# Side-chain changes in a minibinder for an Aeromicrobium DUF6318 protein

Target, a DUF6318 domain-containing protein from Aeromicrobium (possibly a single domain of it): MGTTTGVTMIRRLATAMAVTSLLLAGCSSSPSEEKPSPTATDSPTDAPPTMPELALDDSPAGAEAFVRHWIGVFNASARHGNQEWLGATSSPDCSPCSSYAREFKRLAAEGKSPTSDIWTLREDQLETFEDQSRIAVRAAVDVREGASTNSYLFVFYVGEEGPRRMLDITMEPQ

Starting design, a 71-residue minibinder: MSAAELRRAERRNLRLMRRQKRYVRRRYGERAYRASQPVFLIAQLYLAVGDPRGAERILREDFDRFVRRLQ

The site combined a helical face of the target, including Tyr100, Glu103, Phe104 and Leu107, with strand residues such as Glu145, Tyr152, Phe154 and Met171 and their neighboring loops. The binder's second helix made most of the contacts, while its first helix reached the target's Gly146, Ala147 and Pro173.

All structures here were computed, so every effect on binding is a prediction rather than a measurement. Each design was built on and compared with the best one so far, called the working design. Changes always refer to binder positions.

## Design 1: R31E/L41F

For the R31E/L41F variant, the predicted strength of binding grew. In the binder's second helix, Leu41 had rested against the target's Tyr100, Phe154 and Met171. Phenylalanine lost a backbone hydrogen bond to Tyr100 but kept all three neighbors and also reached the target's Pro96 and Thr170. Position 31, in the same helix, had no lasting contact before or after.

The larger ring plausibly filled this mostly nonpolar patch better, although the two changes were not tested separately. Both entered the working design.

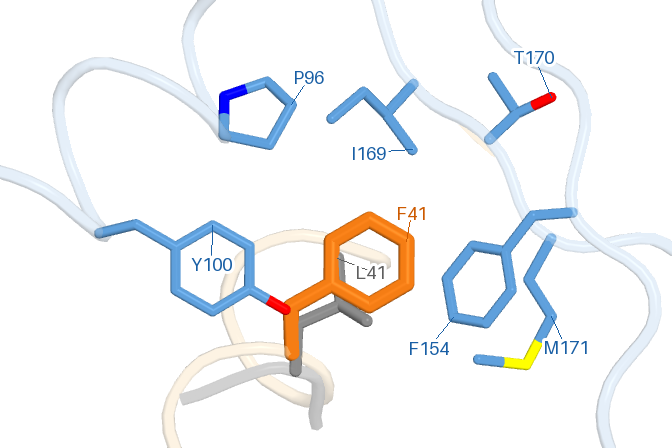
L41F among the target's Pro96, Tyr100, Phe154, Ile169, Thr170 and Met171, with the old side chain gray, the new one orange and target residues blue. These views use one predicted model apiece and draw its polar contacts as dashes; the text goes by what most predictions agree on, which may be fewer bonds.

## Design 2: D51T/R57I

The affinity of D51T/R57I was estimated to be far below that of the working design. The binder's Asp51, in a loop, had formed a salt bridge with the target's Lys112 while lying near the like-charged Glu110. Its Arg57, in the third helix, had been close to the target's Arg106.

The variant could not be placed reliably on the target, so contacts could not explain the loss or assign it to either change. The pair was discarded.

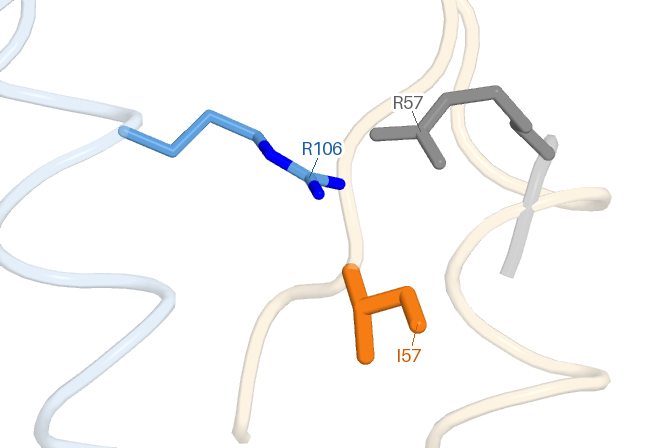
R57I near the target's Arg106, with the variant overlaid on the earlier design's pose.

## Design 3: R25V

R25V left predicted binding about where it was. Arg25, in the binder's first helix, had leaned on the target's Pro173, whereas the shorter valine made no persistent contact. That peripheral contact apparently contributed little. The working design kept arginine.

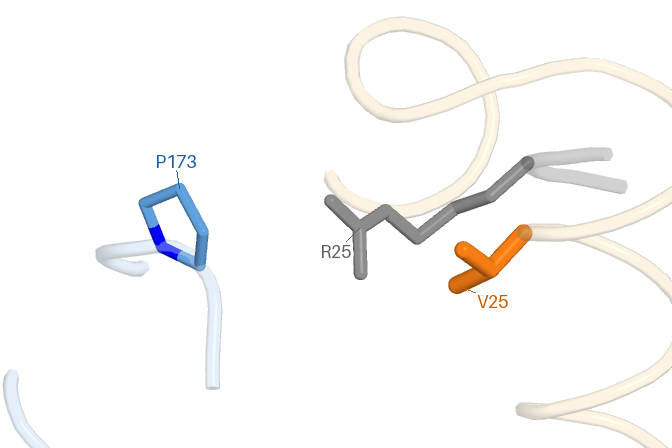
R25V and the target's Pro173.

## Design 4: Y46G

With Y46G, modeled affinity was much lower. Tyr46, in the binder's second helix, had donated a hydrogen bond to the target's Glu103 and laid its ring against Leu107. Glycine did neither, and new contacts from the binder's Phe41, Leu45 and Val49 did not compensate.

Losing both interactions probably hurt, and glycine may also have loosened the helix. Tyrosine stayed.

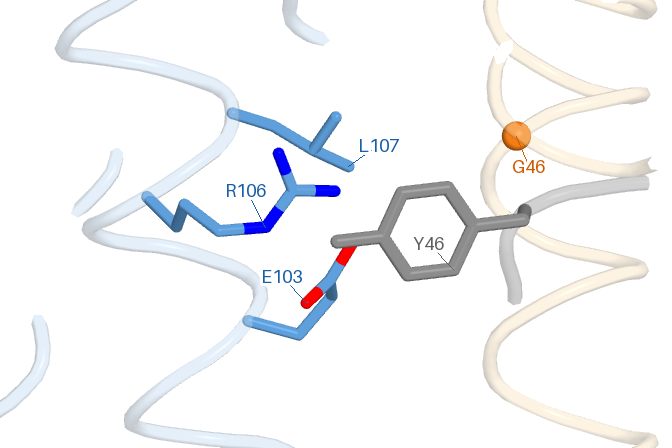
Y46G beside the target's Glu103, Arg106 and Leu107.

## Design 5: E10A/D51Y

The calculations indicated that E10A/D51Y strongly disfavored complex formation. Glu10, in the binder's first helix, had touched the target's Gly146 and hydrogen-bonded to the backbone of Ala147; alanine lost both interactions. In the binder's loop, Tyr51 still lay against the target's Lys112 but could not form a salt bridge.

The lost polar contacts or the bulk of tyrosine might have been responsible, but the design could not distinguish these explanations. Neither change was kept.

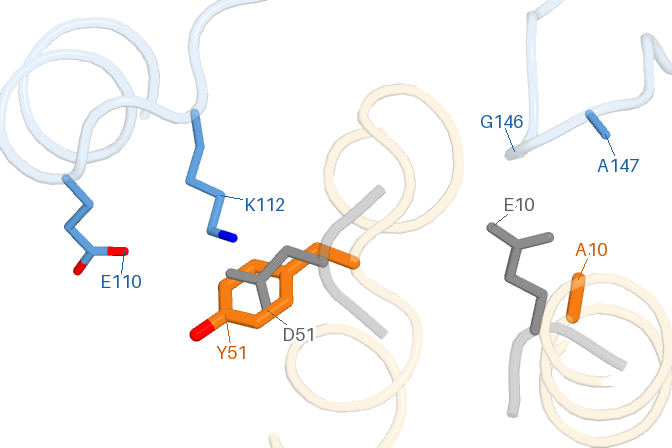
E10A/D51Y with the target's Glu110, Lys112, Gly146 and Ala147.

## Design 6: L45K

For L45K, the predicted strength of binding shrank sharply. Leu45, in the binder's second helix, had nestled among the target's Tyr100, Phe104 and Leu107. The lysine variant yielded no dependable bound arrangement.

A likely reason is the cost of stripping water from a charged group to bury it among nonpolar side chains. Leucine was retained.

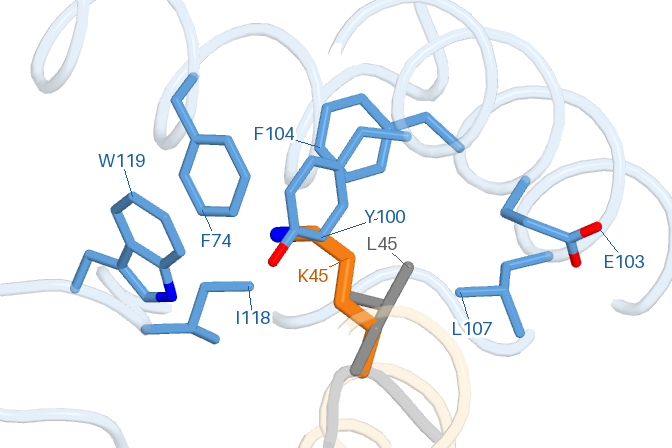
L45K, overlaid on the earlier design's pose, amid target residues including Tyr100, Phe104 and Leu107.

## Design 7: P38K/L45H

The affinity of P38K/L45H was estimated to be much lower than that of the working design. In the binder's second helix, Pro38 had sat against the target's Pro96, while lysine only grazed Ser95 and Ser99. The binder's His45 kept contact with the target's Phe104 and Leu107 and reached Pro114, but lost Tyr100.

Together with L45K, this suggested that the patch suits polar side chains poorly, though P38K may have shared the blame. Both changes were dropped.

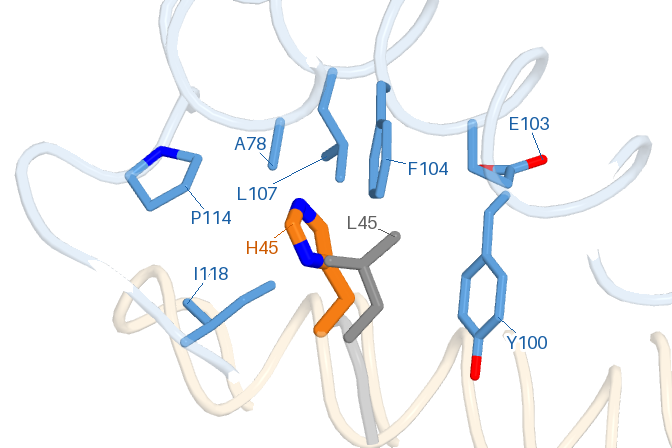
L45H surrounded by target residues including Tyr100, Phe104, Leu107 and Pro114.

## Design 8: Q37M

Q37M moved computed binding little in either direction. Gln37, in the binder's second helix, had contacted the target's Thr170 and Met171 and hydrogen-bonded to the latter's backbone. Methionine instead lay against the target's Tyr152 and Met171.

New nonpolar contact may have roughly repaid the lost hydrogen bond. Glutamine remained in the working design.

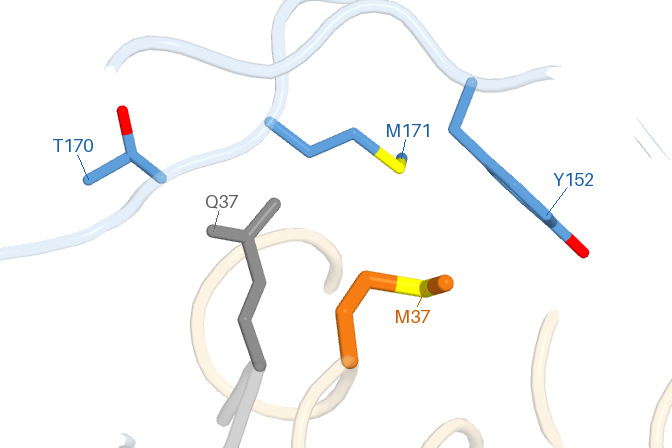
Q37M next to the target's Tyr152, Thr170 and Met171.

## Design 9: Y46F

With Y46F, predicted affinity fell steeply. The binder's Phe46 preserved the ring contact with the target's Leu107 but had no hydroxyl to offer Glu103.

Because only that hydroxyl had been removed, the comparison pointed to the hydrogen bond as an important part of tyrosine's contribution. The change was rejected.

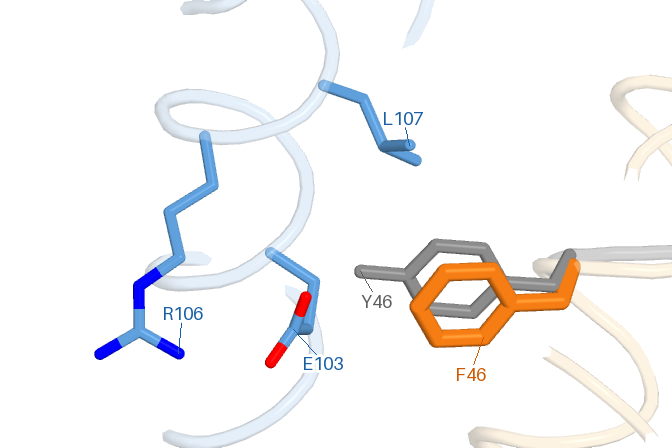
Y46F facing the target's Glu103, Arg106 and Leu107.

## Design 10: Q44L/V49I

The calculations indicated that Q44L/V49I disfavored complex formation. In the binder's second helix, leucine at 44 traded glutamine's hydrogen bond to the target's Glu145 for contact with Tyr152 and Met171. Isoleucine at 49 touched the target's Leu107 and Pro114, as valine had. Elsewhere, the binder's Glu10 lost its hydrogen bond to the target's Ala147.

Depriving the target's Glu145 of a polar partner may have been costly, but crowding by isoleucine could not be excluded. The working design was unchanged.

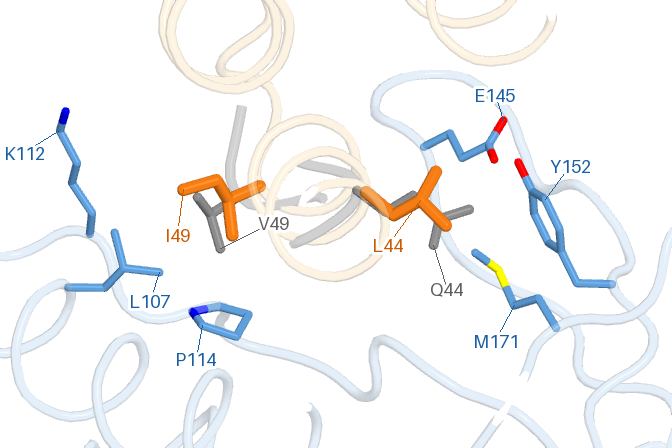
Q44L/V49I with target residues including Leu107, Pro114, Glu145, Tyr152 and Met171.

## Design 11: D51G/R57Q

For D51G/R57Q, the predicted strength of binding held roughly steady. Neither new residue maintained a target contact. The binder thus lost its salt bridge to the target's Lys112, but also shed like-charge pairings with Glu110 and Arg106.

These effects may have canceled. The salt bridge was dispensable in this combination, so its loss alone seemed a poor explanation for designs 2 and 5. Glycine might simply suit the loop better than threonine or tyrosine. The pair was not adopted.

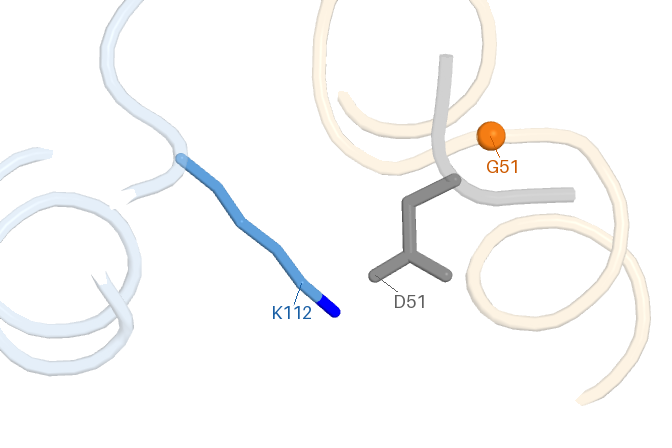
D51G and the target's Lys112.

## Design 12: Y46S

The affinity of Y46S was estimated to be lower than that of the working design, though the drop was smaller than with glycine or phenylalanine. The binder's Ser46 still hydrogen-bonded to the target's Glu103 but no longer touched Leu107. The binder's Phe41 also lost contact with the target's Met171.

The three substitutions suggested that the hydroxyl mattered most, with the ring adding useful contact. Tyrosine supplied both and was kept.

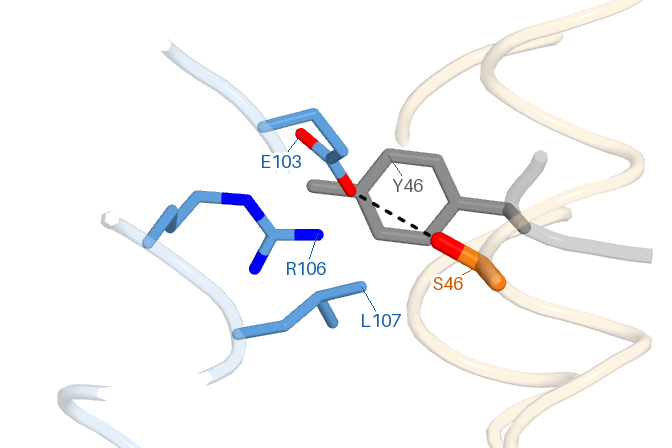
Y46S alongside the target's Glu103, Arg106 and Leu107.

## Design 13: R18F/E30D

R18F/E30D pushed predicted binding upward. Position 18, in the binder's first helix, had no steady target contact as either arginine or phenylalanine. In the second helix, shortening Glu30 to aspartate removed only a faint touch with the target's Pro173.

The contacts did not explain the gain, and neither change could be credited alone. Both joined the working design.

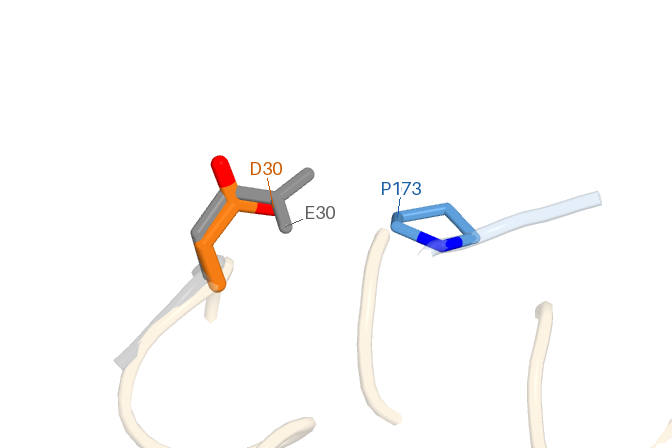
E30D near the target's Pro173.

## Design 14: E10D/R34H

With E10D/R34H, modeled affinity was similar to that of the working design. The binder's shorter Asp10 lost the hydrogen bond to the target's Ala147 and only brushed that residue and Gly146. In the binder's second helix, histidine at 34 gave up arginine's marginal contact with the target's Thr170.

Neither interaction appeared essential, which also cautioned against blaming design 5 on that hydrogen bond alone. These changes were not carried forward.

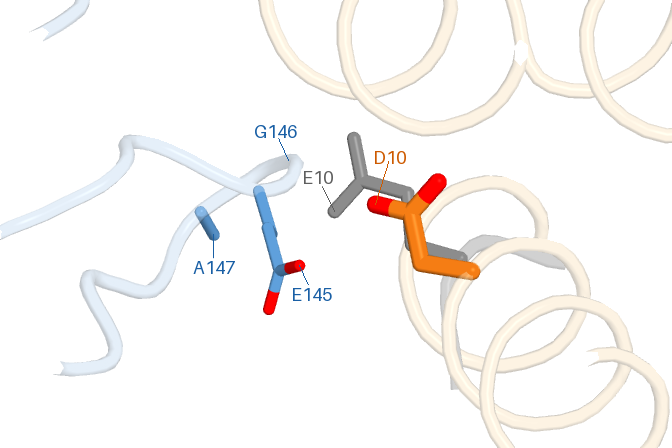
E10D beside the target's Glu145, Gly146 and Ala147.

## Design 15: N13Q

The calculations indicated that N13Q was about neutral toward complex formation. Neither amide side chain at this position in the binder's first helix held a contact with the target, so the extra methylene presumably had little to act on. Asparagine stayed.

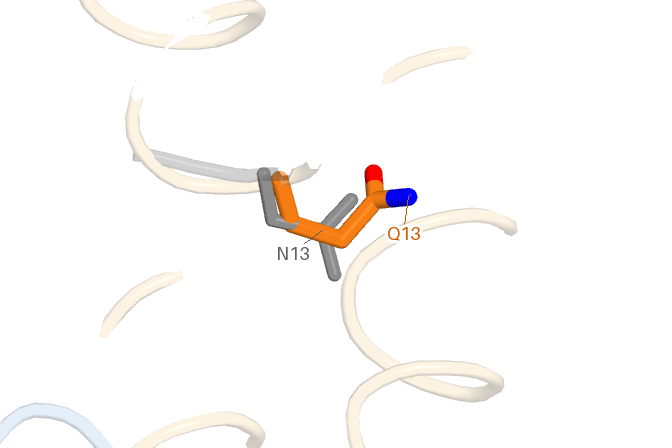
N13Q, with no target residue near enough to be drawn.

## Design 16: K21M

For K21M, the predicted strength of binding grew. Lys21, in the binder's first helix, had only skimmed the target's Tyr152 and Met171, whereas methionine settled against Met171. The binder's Phe18 now reached the target's Tyr152, its Tyr33 hydrogen-bonded to the backbone of Met171, and its Pro38 met Ser95. Its Asp51 lost some contact with the target's Lys112.

An uncharged, flexible side chain probably suited this nonpolar surface better and let its neighbors close in. The change was kept.

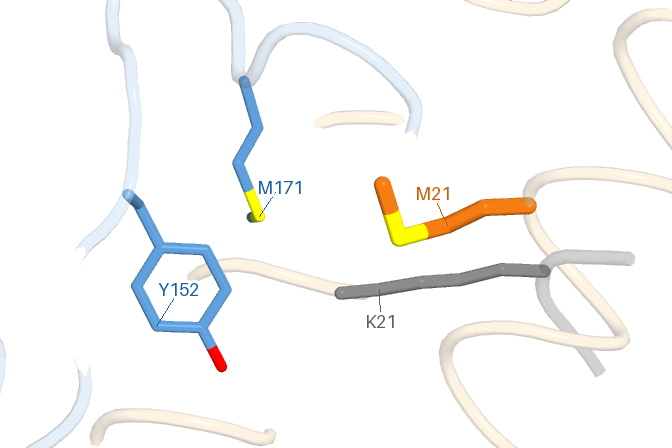
K21M with the target's Tyr152 and Met171.

## The final design

The best design overall carried R18F/K21M/E30D/R31E/L41F. It was predicted to bind far better than the starting design, and its interface was modeled with confidence.

Final sequence: MSAAELRRAERRNLRLMFRQMRYVRRRYGDEAYRASQPVFFIAQLYLAVGDPRGAERILREDFDRFVRRLQ

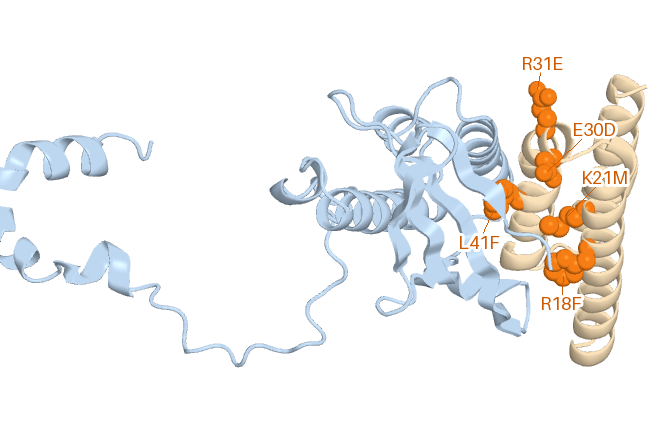
The final complex, with the target pale blue, the binder pale orange and side chains that differ from the start shown as orange spheres.

## What this target wants from a binder

The predictions favored a nonpolar core on the binder's second helix, with leucine at 45 against the target's Tyr100, Phe104 and Leu107. Phenylalanine at 41, spanning the target's Pro96, Tyr100, Phe154 and Met171, also appeared favorable, although it arrived with a second change. From the first helix, methionine at 21 was preferred over lysine beside the target's Met171.

Next to this core, the models favored tyrosine at 46, offering a hydroxyl to the target's Glu103 and a ring to Leu107. More tentatively, they supported keeping glutamine at 44 for the target's Glu145, along with Pro38 and Val49 in the binder. Positions 13, 25 and 37 tolerated the substitutions tried.

The predictions argued most clearly against placing a charge at 45 or removing the hydroxyl at 46. Changes at loop position 51 called for caution, since threonine and tyrosine each appeared in a pair with much weaker predicted binding, while the pair containing glycine was tolerated.